Q: How does a nanobody grip a site where exposed strand edges and greasy side chains lie among charged residues? The target is a bacterial methylase, possibly one domain of it.

Target sequence: MLPPLDLDVTGNWPNDRYDAAFSANTAHIMHLNMVESMFTGVAEVLKRGGRFCLYGPFNYEGRYTSESNAQFDLWLKARDPGSAIRDFEALNTMAEQGGMTLLNDHAMPANNRILVWEKVG

Starting nanobody: DVQLQASGGGSVQAGGSLRLSCVASQNLSIFDVMGWYRQVPGSQRERVALIHRSYTSYAGSVEGRFTISRDNAKNSIYLQMNNLKPEDSAVYYCRANNDNDYWGQGTQVTVSS

Computed backbone of the complex, before any changes:
Amino acid sequence: MLPPLDLDVTGNWPNDRYDAAFSANTAHIMHLNMVESMFTGVAEVLKRGGRFCLYGPFNYEGRYTSESNAQFDLWLKARDPGSAIRDFEALNTMAEQGGMTLLNDHAMPANNRILVWEKVG
Amino acid sequence: DVQLQASGGGSVQAGGSLRLSCVASQNLSIFDVMGWYRQVPGSQRERVALIHRSYTSYAGSVEGRFTISRDNAKNSIYLQMNNLKPEDSAVYYCRANNDNDYWGQGTQVTVSS
Repeated sequence: MLPPLDLDVTGNWPNDRYDAAFSANTAHIMHLNMVESMFTGVAEVLKRGGRFCLYGPFNYEGRYTSESNAQFDLWLKARDPGSAIRDFEALNTMAEQGGMTLLNDHAMPANNRILVWEKVG
Repeated sequence: DVQLQASGGGSVQAGGSLRLSCVASQNLSIFDVMGWYRQVPGSQRERVALIHRSYTSYAGSVEGRFTISRDNAKNSIYLQMNNLKPEDSAVYYCRANNDNDYWGQGTQVTVSS
């Protein structure tokens, strides 16, 4: 696994292909267009069989998984109306559009999860 | 200790249907992502269908023809395969995961022209 990269998701992406990409605590902070750019860019830099791991809180079927996430979401929106805990279904649609298929959804401490997609196409 | 037992394979003519079953030795609630994969000898195992919470996903080659479902009371997931084609012939494996990754032993599907 290569070391993490510092990059602006709306800017230039590296030309190389990678076996894995990891992002933590980003999708709920970044505005939705930046989240879309992240998924597009990751999908383009991953090799077939490569994996994208995304850590953070997520909603499912429009519902929070905990009261602490609900309170956190209010705090996010108060700081930046463009921030929000994202729906798994919306993120998964972005992933599928880039040729990535859900592989895992791991429970993590503090009501967080790791979503893992595999590049298939 | 988790076991997955796949069944329901067989031989059918093109245009036919089969229903695969995968019975888990434990409650399905212990798993996150569940699904079906298939493999032709000499090729890599490929995703056919996934189910996660209320979300389902299919390989493009089977969309509209195959349906994944589950029955929590029977600890089972299913793959309904309609309008089968010769290229659907493969060994079909069920998969379920949590922190660990579990696979069934596979069930052969053979579709004749």

A: It has to cover the greasy parts while offering partners to the polar groups it takes away from water. All structures and binding outcomes here are computed predictions, with no assay behind them. Numbering runs sequentially along each chain, not by an antibody scheme. Mutated residues are always the binder's, and their contact partners the target's.

Q: The first trial is R53L/S57I/N98S. In CDR2, Arg53 rests on Tyr60 near the like-charged Arg113, and Ser57 hydrogen-bonds to Glu96. In CDR3, Asn98's backbone bonds to His106. What happens?

A: The trio is predicted to weaken binding sharply. No reliable pose emerges, so the contacts cannot explain it. The starting design remains the current lead.

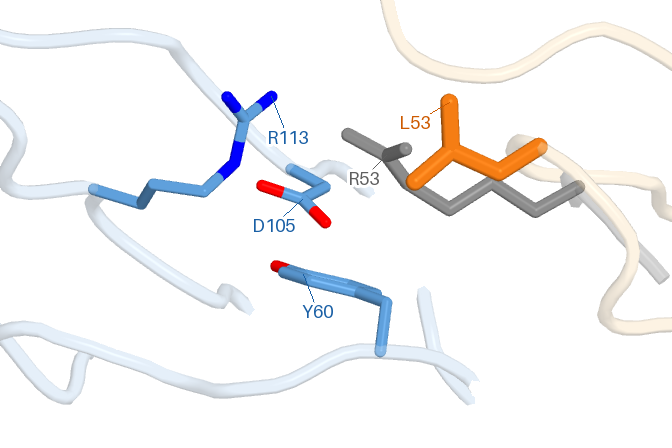
R53L beside target Tyr60, Asp105 and Arg113, with the old side chain gray, the new one orange and target residues blue. Dashes in these pictures mark polar contacts in a single prediction; the text goes by what most predictions agree on, which may be fewer bonds.

Q: What about N97T/N98G? Asn97 bonds to the backbone of strand residue Leu103, and Asn98 to His106.

A: This pair is predicted to strengthen binding and becomes the current lead. Thr97 keeps the bond and also packs against Leu103, while Gly98's backbone bonds to Asn104. Binder Asp32 trades its Arg113 salt bridge for bonds to Asn104 and Asp105's backbone. The loops may fit the strand more closely, though neither mutation is isolated.

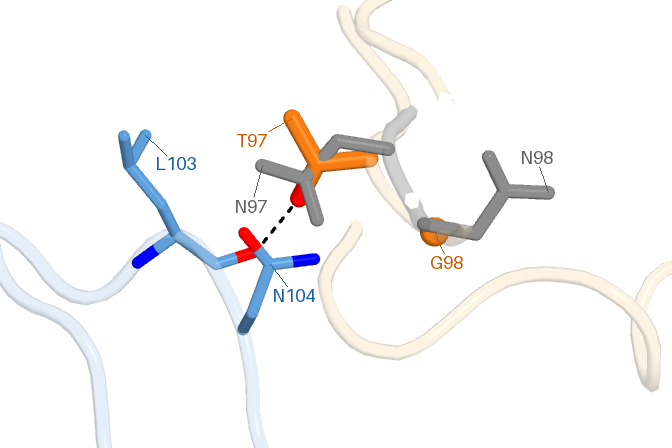
N97T/N98G near target Leu103 and Asn104, with the old binder laid onto the new pose.

Q: Ser54 hydrogen-bonds to Glu61 in a target loop. How does S54G fare?

A: Predicted binding weakens, so Ser54 stays. Glycine makes no steady contact, probably because it has no side chain to offer the carboxylate.

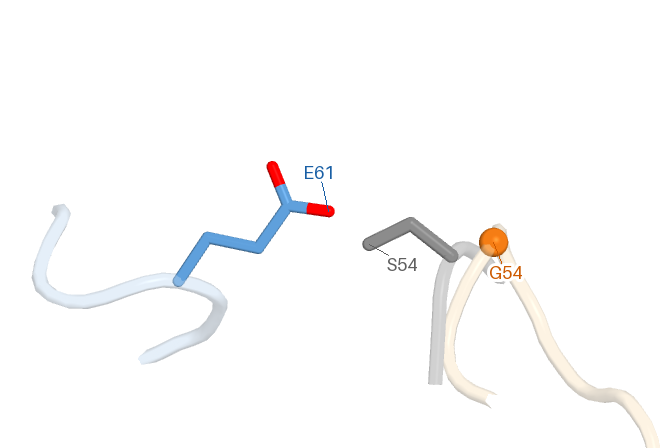
S54G beside target Glu61.

Q: And S29D/L50N? Ser29 in CDR1 has no steady contact, and Leu50 in CDR2 only grazes Glu96, Thr101 and Leu102.

A: Together they are predicted to strengthen binding, and both carry forward. Asn50 hydrogen-bonds to Thr101, while Asp29 still has no steady partner. The new bond is the likelier cause, but the pairing leaves that unproven.

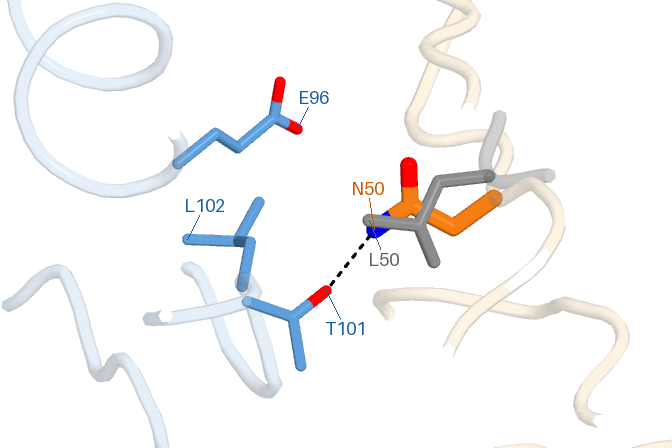
L50N among target Glu96, Thr101 and Leu102.

Q: D32R/V33I changes CDR1, where Asp32 bonds to Asn104 and Asp105's backbone, and Val33 sits against Leu102 and Leu103. What follows?

A: Weaker binding is predicted, and the current lead stands. Ile33 adds packing on Asn104, but Arg32 loses its hold and binder Asn50 releases Thr101. The extra packing apparently cannot repay the lost bonds.

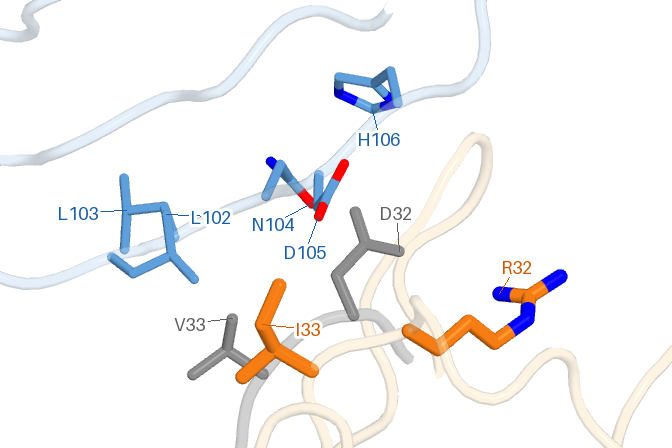
D32R/V33I along target Leu102, Leu103, Asn104, Asp105 and His106.

Q: Next is S54K/S57K/N100G. The serines bond to Glu61 and Glu96 respectively, and Asn100 in CDR3 has no steady partner.

A: The set is predicted to strengthen binding and becomes the current lead. Lys54 forms a salt bridge with Glu61. Lys57 reaches along a helix, pairing with Glu89, bonding to Thr93 and lying against Glu96. Gly100 makes no steady contact, but neighboring binder Asp101 gains a salt bridge with Arg51. Lysines plausibly suit this acidic flank, though the credit is shared.

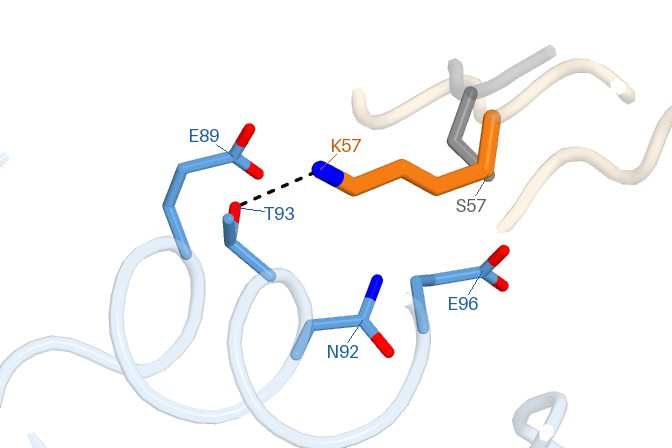
S57K beside target Glu89, Asn92, Thr93 and Glu96.

Q: What does N50V do, given Asn50's bond to Thr101?

A: It is predicted to weaken binding greatly and is dropped. Valine only brushes Thr101, and its side chain cannot hydrogen-bond, which suggests that this spot rewards a polar partner.

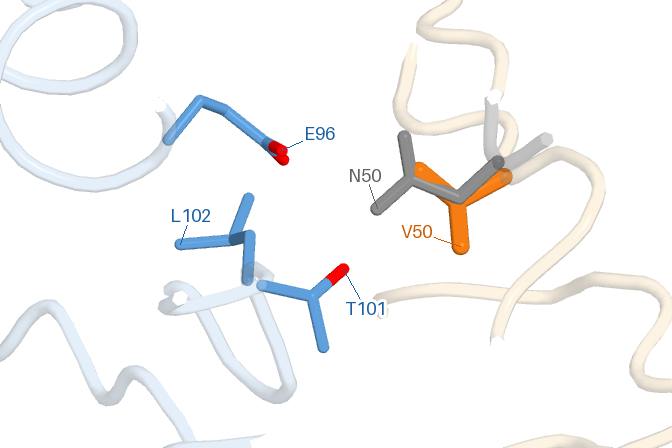
N50V near target Glu96, Thr101 and Leu102.

Q: Consider H52W/Y55Q in CDR2. His52 packs against Phe88, Leu102 and Asp105 and bonds to Asp105. Tyr55 touches Tyr60, Phe88 and Glu89 and bonds to Glu61's backbone.

A: Predicted binding falls steeply, so both originals stay. Trp52 keeps the greasy contacts but loses Asp105, and Gln55 touches only Glu89. The original rings probably fit because they combine packing with hydrogen bonding.

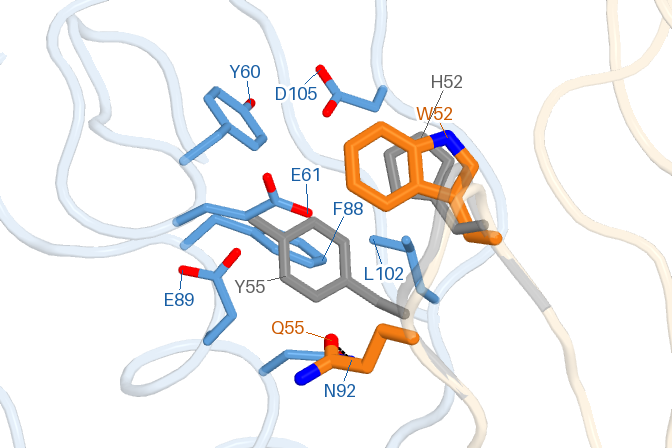
H52W/Y55Q amid target Tyr60, Glu61, Phe88, Glu89, Leu102 and Asp105.

Q: How about N50L/R95V? Asn50 bonds to Thr101, and Arg95 in CDR3 forms a salt bridge with Glu118, close to the like-charged Arg51.

A: The pair is predicted to weaken binding severely and is set aside. No dependable pose forms. Removing both polar anchors may be too much, but their costs cannot be separated.

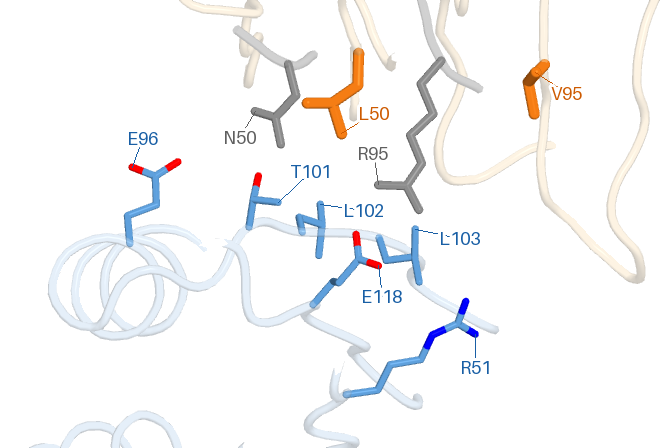
N50L/R95V with target Arg51, Glu96, Thr101, Leu102, Leu103 and Glu118.

Q: Y55I/D101K replaces Tyr55, with its packing and its bond to Glu61's backbone, and Asp101, which pairs with Arg51. What is the outcome?

A: Much weaker binding is predicted, leaving the current lead in place. Ile55 still touches Phe88 and Glu89 but loses Tyr60 and Glu61. Lys101 puts a positive charge by Arg51, likely turning attraction into repulsion. Either could contribute.

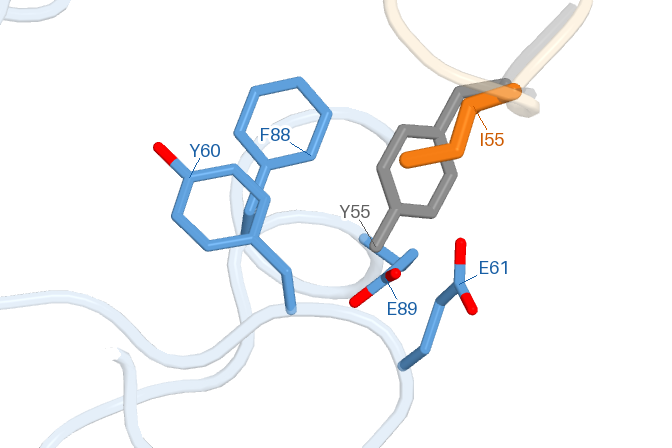
Y55I near target Tyr60, Glu61, Phe88 and Glu89.

Q: Asp32 lies against Asn104 and Asp105, bonding to the former and to the latter's backbone. What comes of D32N?

A: It is predicted to strengthen binding and joins the current lead. Asn32 keeps both bonds, binder Val33 adds packing on Asn104, and binder Asn50 reaches Leu102's backbone, although binder Arg53 loses a salt bridge with Asp105. The neutral amide probably preserves the bonding while removing a negative charge beside Asp105.

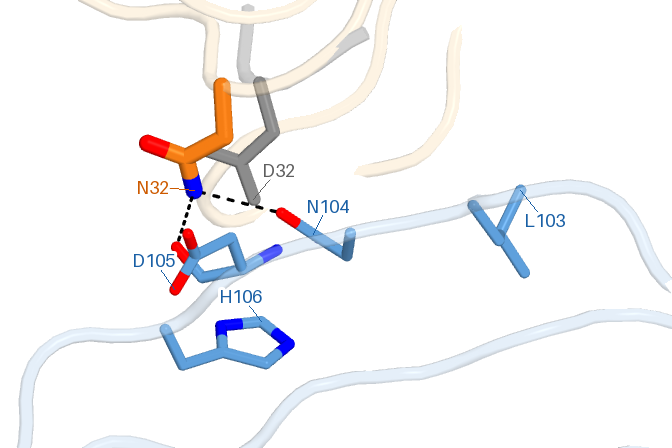
D32N along target Leu103, Asn104, Asp105 and His106.

Q: With Asn50 now bonded to Thr101 and Leu102's backbone, how does N50E do?

A: Modelled binding weakens markedly, and Asn50 stays. Glu50 touches Leu102 but loses both bonds and sits near Glu96. Polarity alone seems insufficient, since this carboxylate cannot donate a hydrogen bond and faces a like charge.

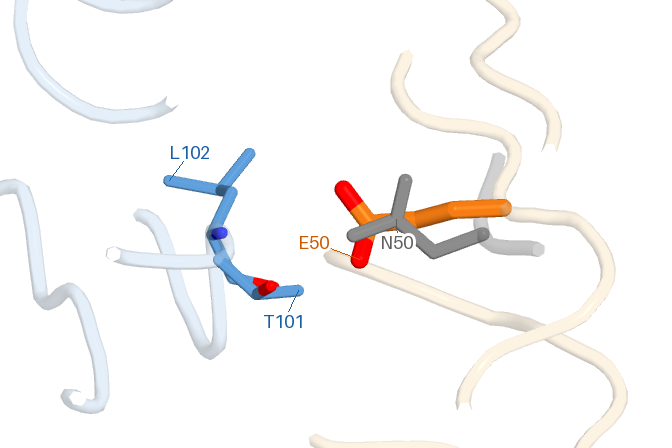
N50E beside target Thr101 and Leu102.

Q: And R95H, where Arg95 pairs with Glu118 near Arg51?

A: A large loss of binding is predicted, so it is not kept. His95 has no steady contact, and binder Asn32 loses its strand bonds. Histidine is shorter and mostly neutral, so it probably cannot replace the bridge to Glu118.

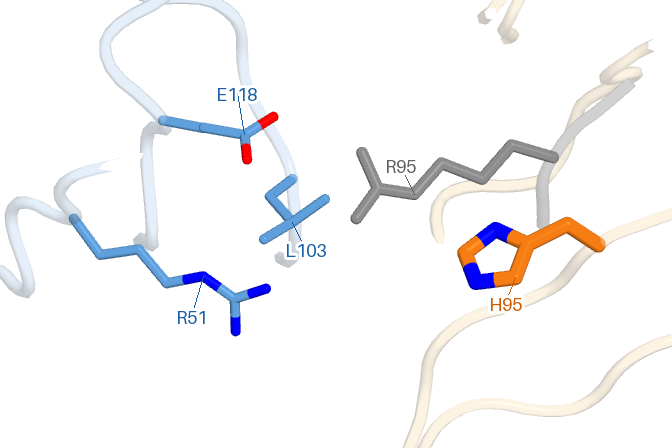
R95H near target Arg51, Leu103 and Glu118.

Q: N50M/G98S alters Asn50, bonded to Thr101 and Leu102, and Gly98, whose backbone bonds to Asn104. What then?

A: These are predicted to weaken binding substantially, and neither is retained. The pose shifts. Ser98's backbone bonds to both Asn104 and His106, but Met50 scarcely reaches Leu102, and binder Asn32 releases Asn104. Losing the amide at 50 may again matter, though serine could share the blame.

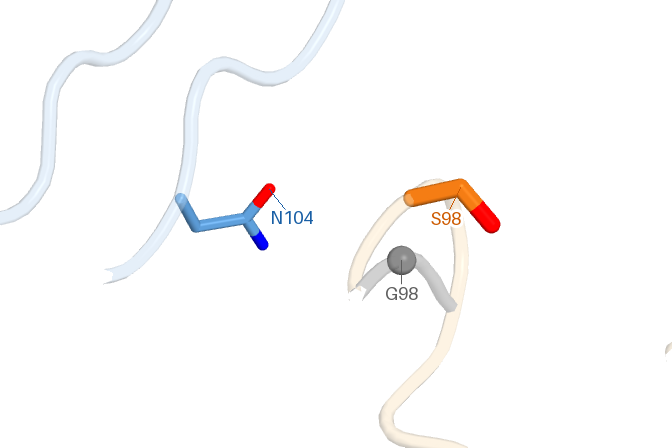
G98S beside target Asn104.

Q: Val33 packs on Leu102, Leu103 and Asn104. What does V33T give?

A: Predicted binding is far weaker, with no trustworthy pose, so valine stays. Threonine has nearly the same shape, which suggests that a hydroxyl is poorly tolerated against these leucines.

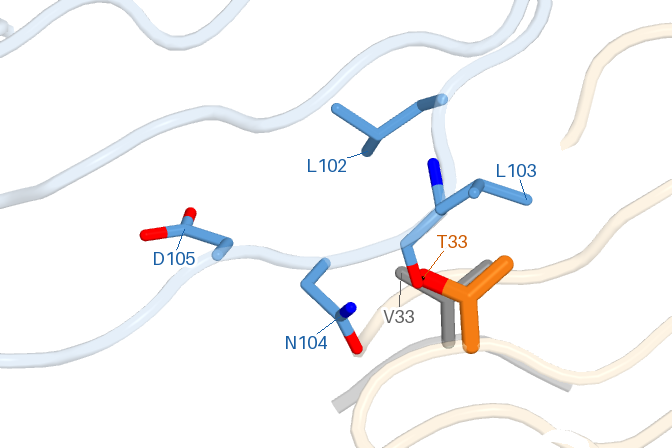
V33T by target Leu102, Leu103, Asn104 and Asp105.

Q: What of R53N/G98A? Arg53 rests on Tyr60 near Arg113, and Gly98 bonds to Asn104.

A: The combination is predicted to weaken binding heavily and is discarded. With no credible pose, the contacts leave the cause open.

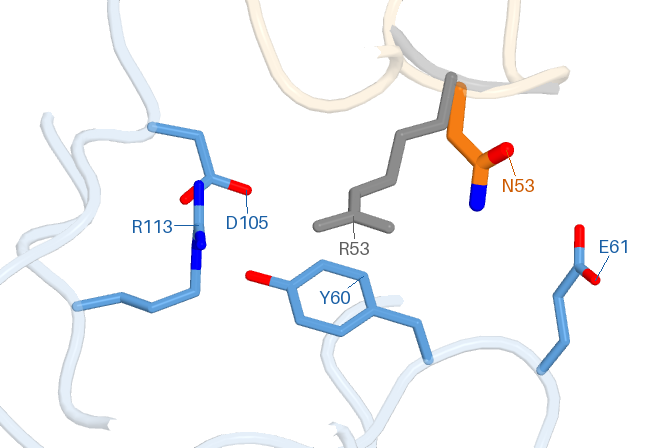
R53N among target Tyr60, Glu61, Asp105 and Arg113.

Q: N32Y/R53E/G98N changes those same positions plus Asn32, which bonds to Asn104 and Asp105's backbone. How does it fare?

A: Binding is predicted to weaken drastically, and the current lead holds. No pose is convincing. Glu53 could in principle attract Arg113, but any such benefit does not rescue this combination.

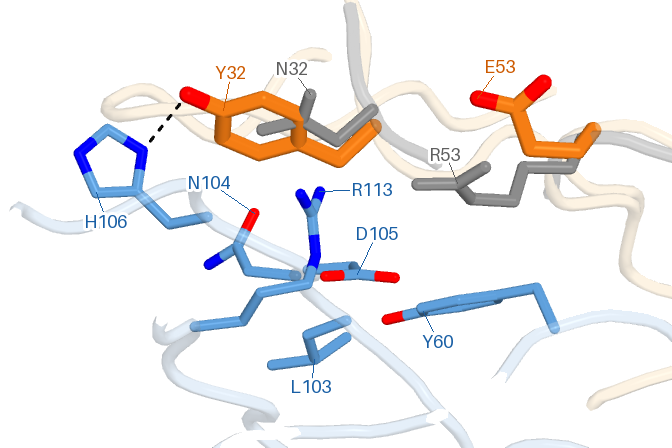
N32Y/R53E near target Tyr60, Asn104, Asp105, His106 and Arg113.

Q: What does G98D do alone, at that backbone bond to Asn104?

A: It is predicted to weaken binding considerably, so glycine stays. Asp98 keeps the bond, yet binder Asn32 loses both of its own. Added bulk or charge may disturb how the neighboring loops meet the strand.

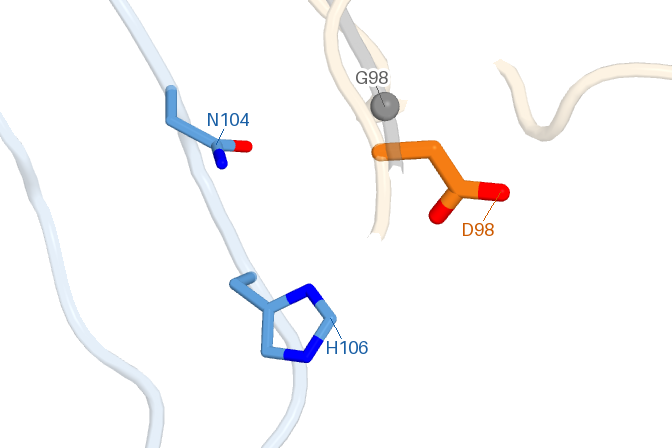
G98D beside target Asn104 and His106.

Q: And N50I/Y55P? Asn50 bonds to Thr101 and Leu102, while Tyr55 bonds to Glu61's backbone and packs on Phe88 and Glu89.

A: The pair is predicted to weaken binding and is not adopted. Ile50 merely packs against Thr101, and Pro55 has no steady contact. Lost bonds and lost aromatic packing probably both contribute.

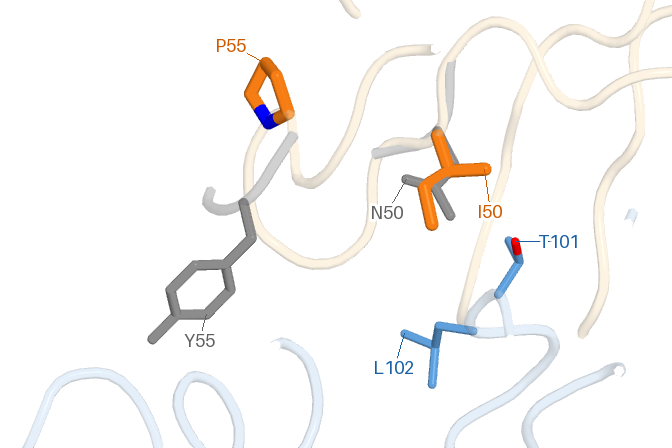
N50I/Y55P with target Thr101 and Leu102, the old binder laid onto the new pose.

Q: Which design is best overall?

A: The one carrying S29D/D32N/L50N/S54K/S57K/N97T/N98G/N100G. It is predicted to bind far more strongly than the start, with a confidently modelled interface.

Final sequence: DVQLQASGGGSVQAGGSLRLSCVASQNLDIFNVMGWYRQVPGSQRERVANIHRKYTKYAGSVEGRFTISRDNAKNSIYLQMNNLKPEDSAVYYCRATGDGDYWGQGTQVTVSS

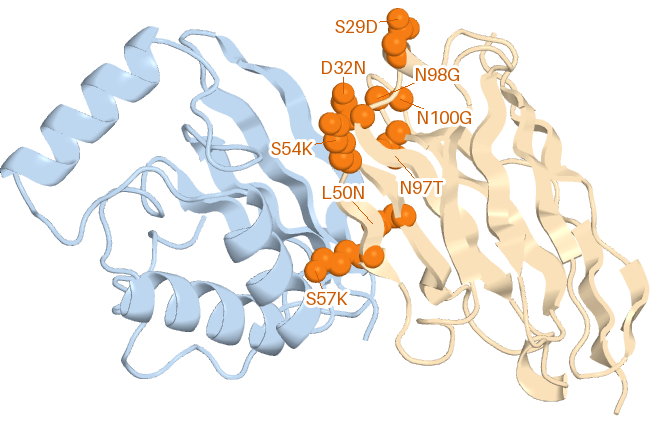
The final complex, with the target pale blue, the binder pale orange and side chains that differ from the start as orange spheres.

Q: What does this target want from a binder?

A: The predictions favor a close fit along the target strand from Thr101 to Asp105. On the binder, that means neutral amides at 32 and 50 for hydrogen bonding, nonpolar Val33 against the leucines, and Thr97 with Gly98 alongside. His52 and Tyr55 cover target Phe88 while making polar bonds of their own.

Around that core, the predictions favor binder Arg95 facing Glu118 and binder Asp101 facing Arg51. Lysines at 54 and 57 appear to suit the acidic flank, though their salt bridges do not persist in the final model. Binder Arg53 on Tyr60 seems worth keeping, but it is never changed alone.

The predictions argue against greasy or acidic replacements for the binder's Asn50, a hydroxyl at 33, glycine at 54, histidine at 95 and aspartate at 98. New contacts elsewhere seldom appear to make up for lost hydrogen bonds to the strand.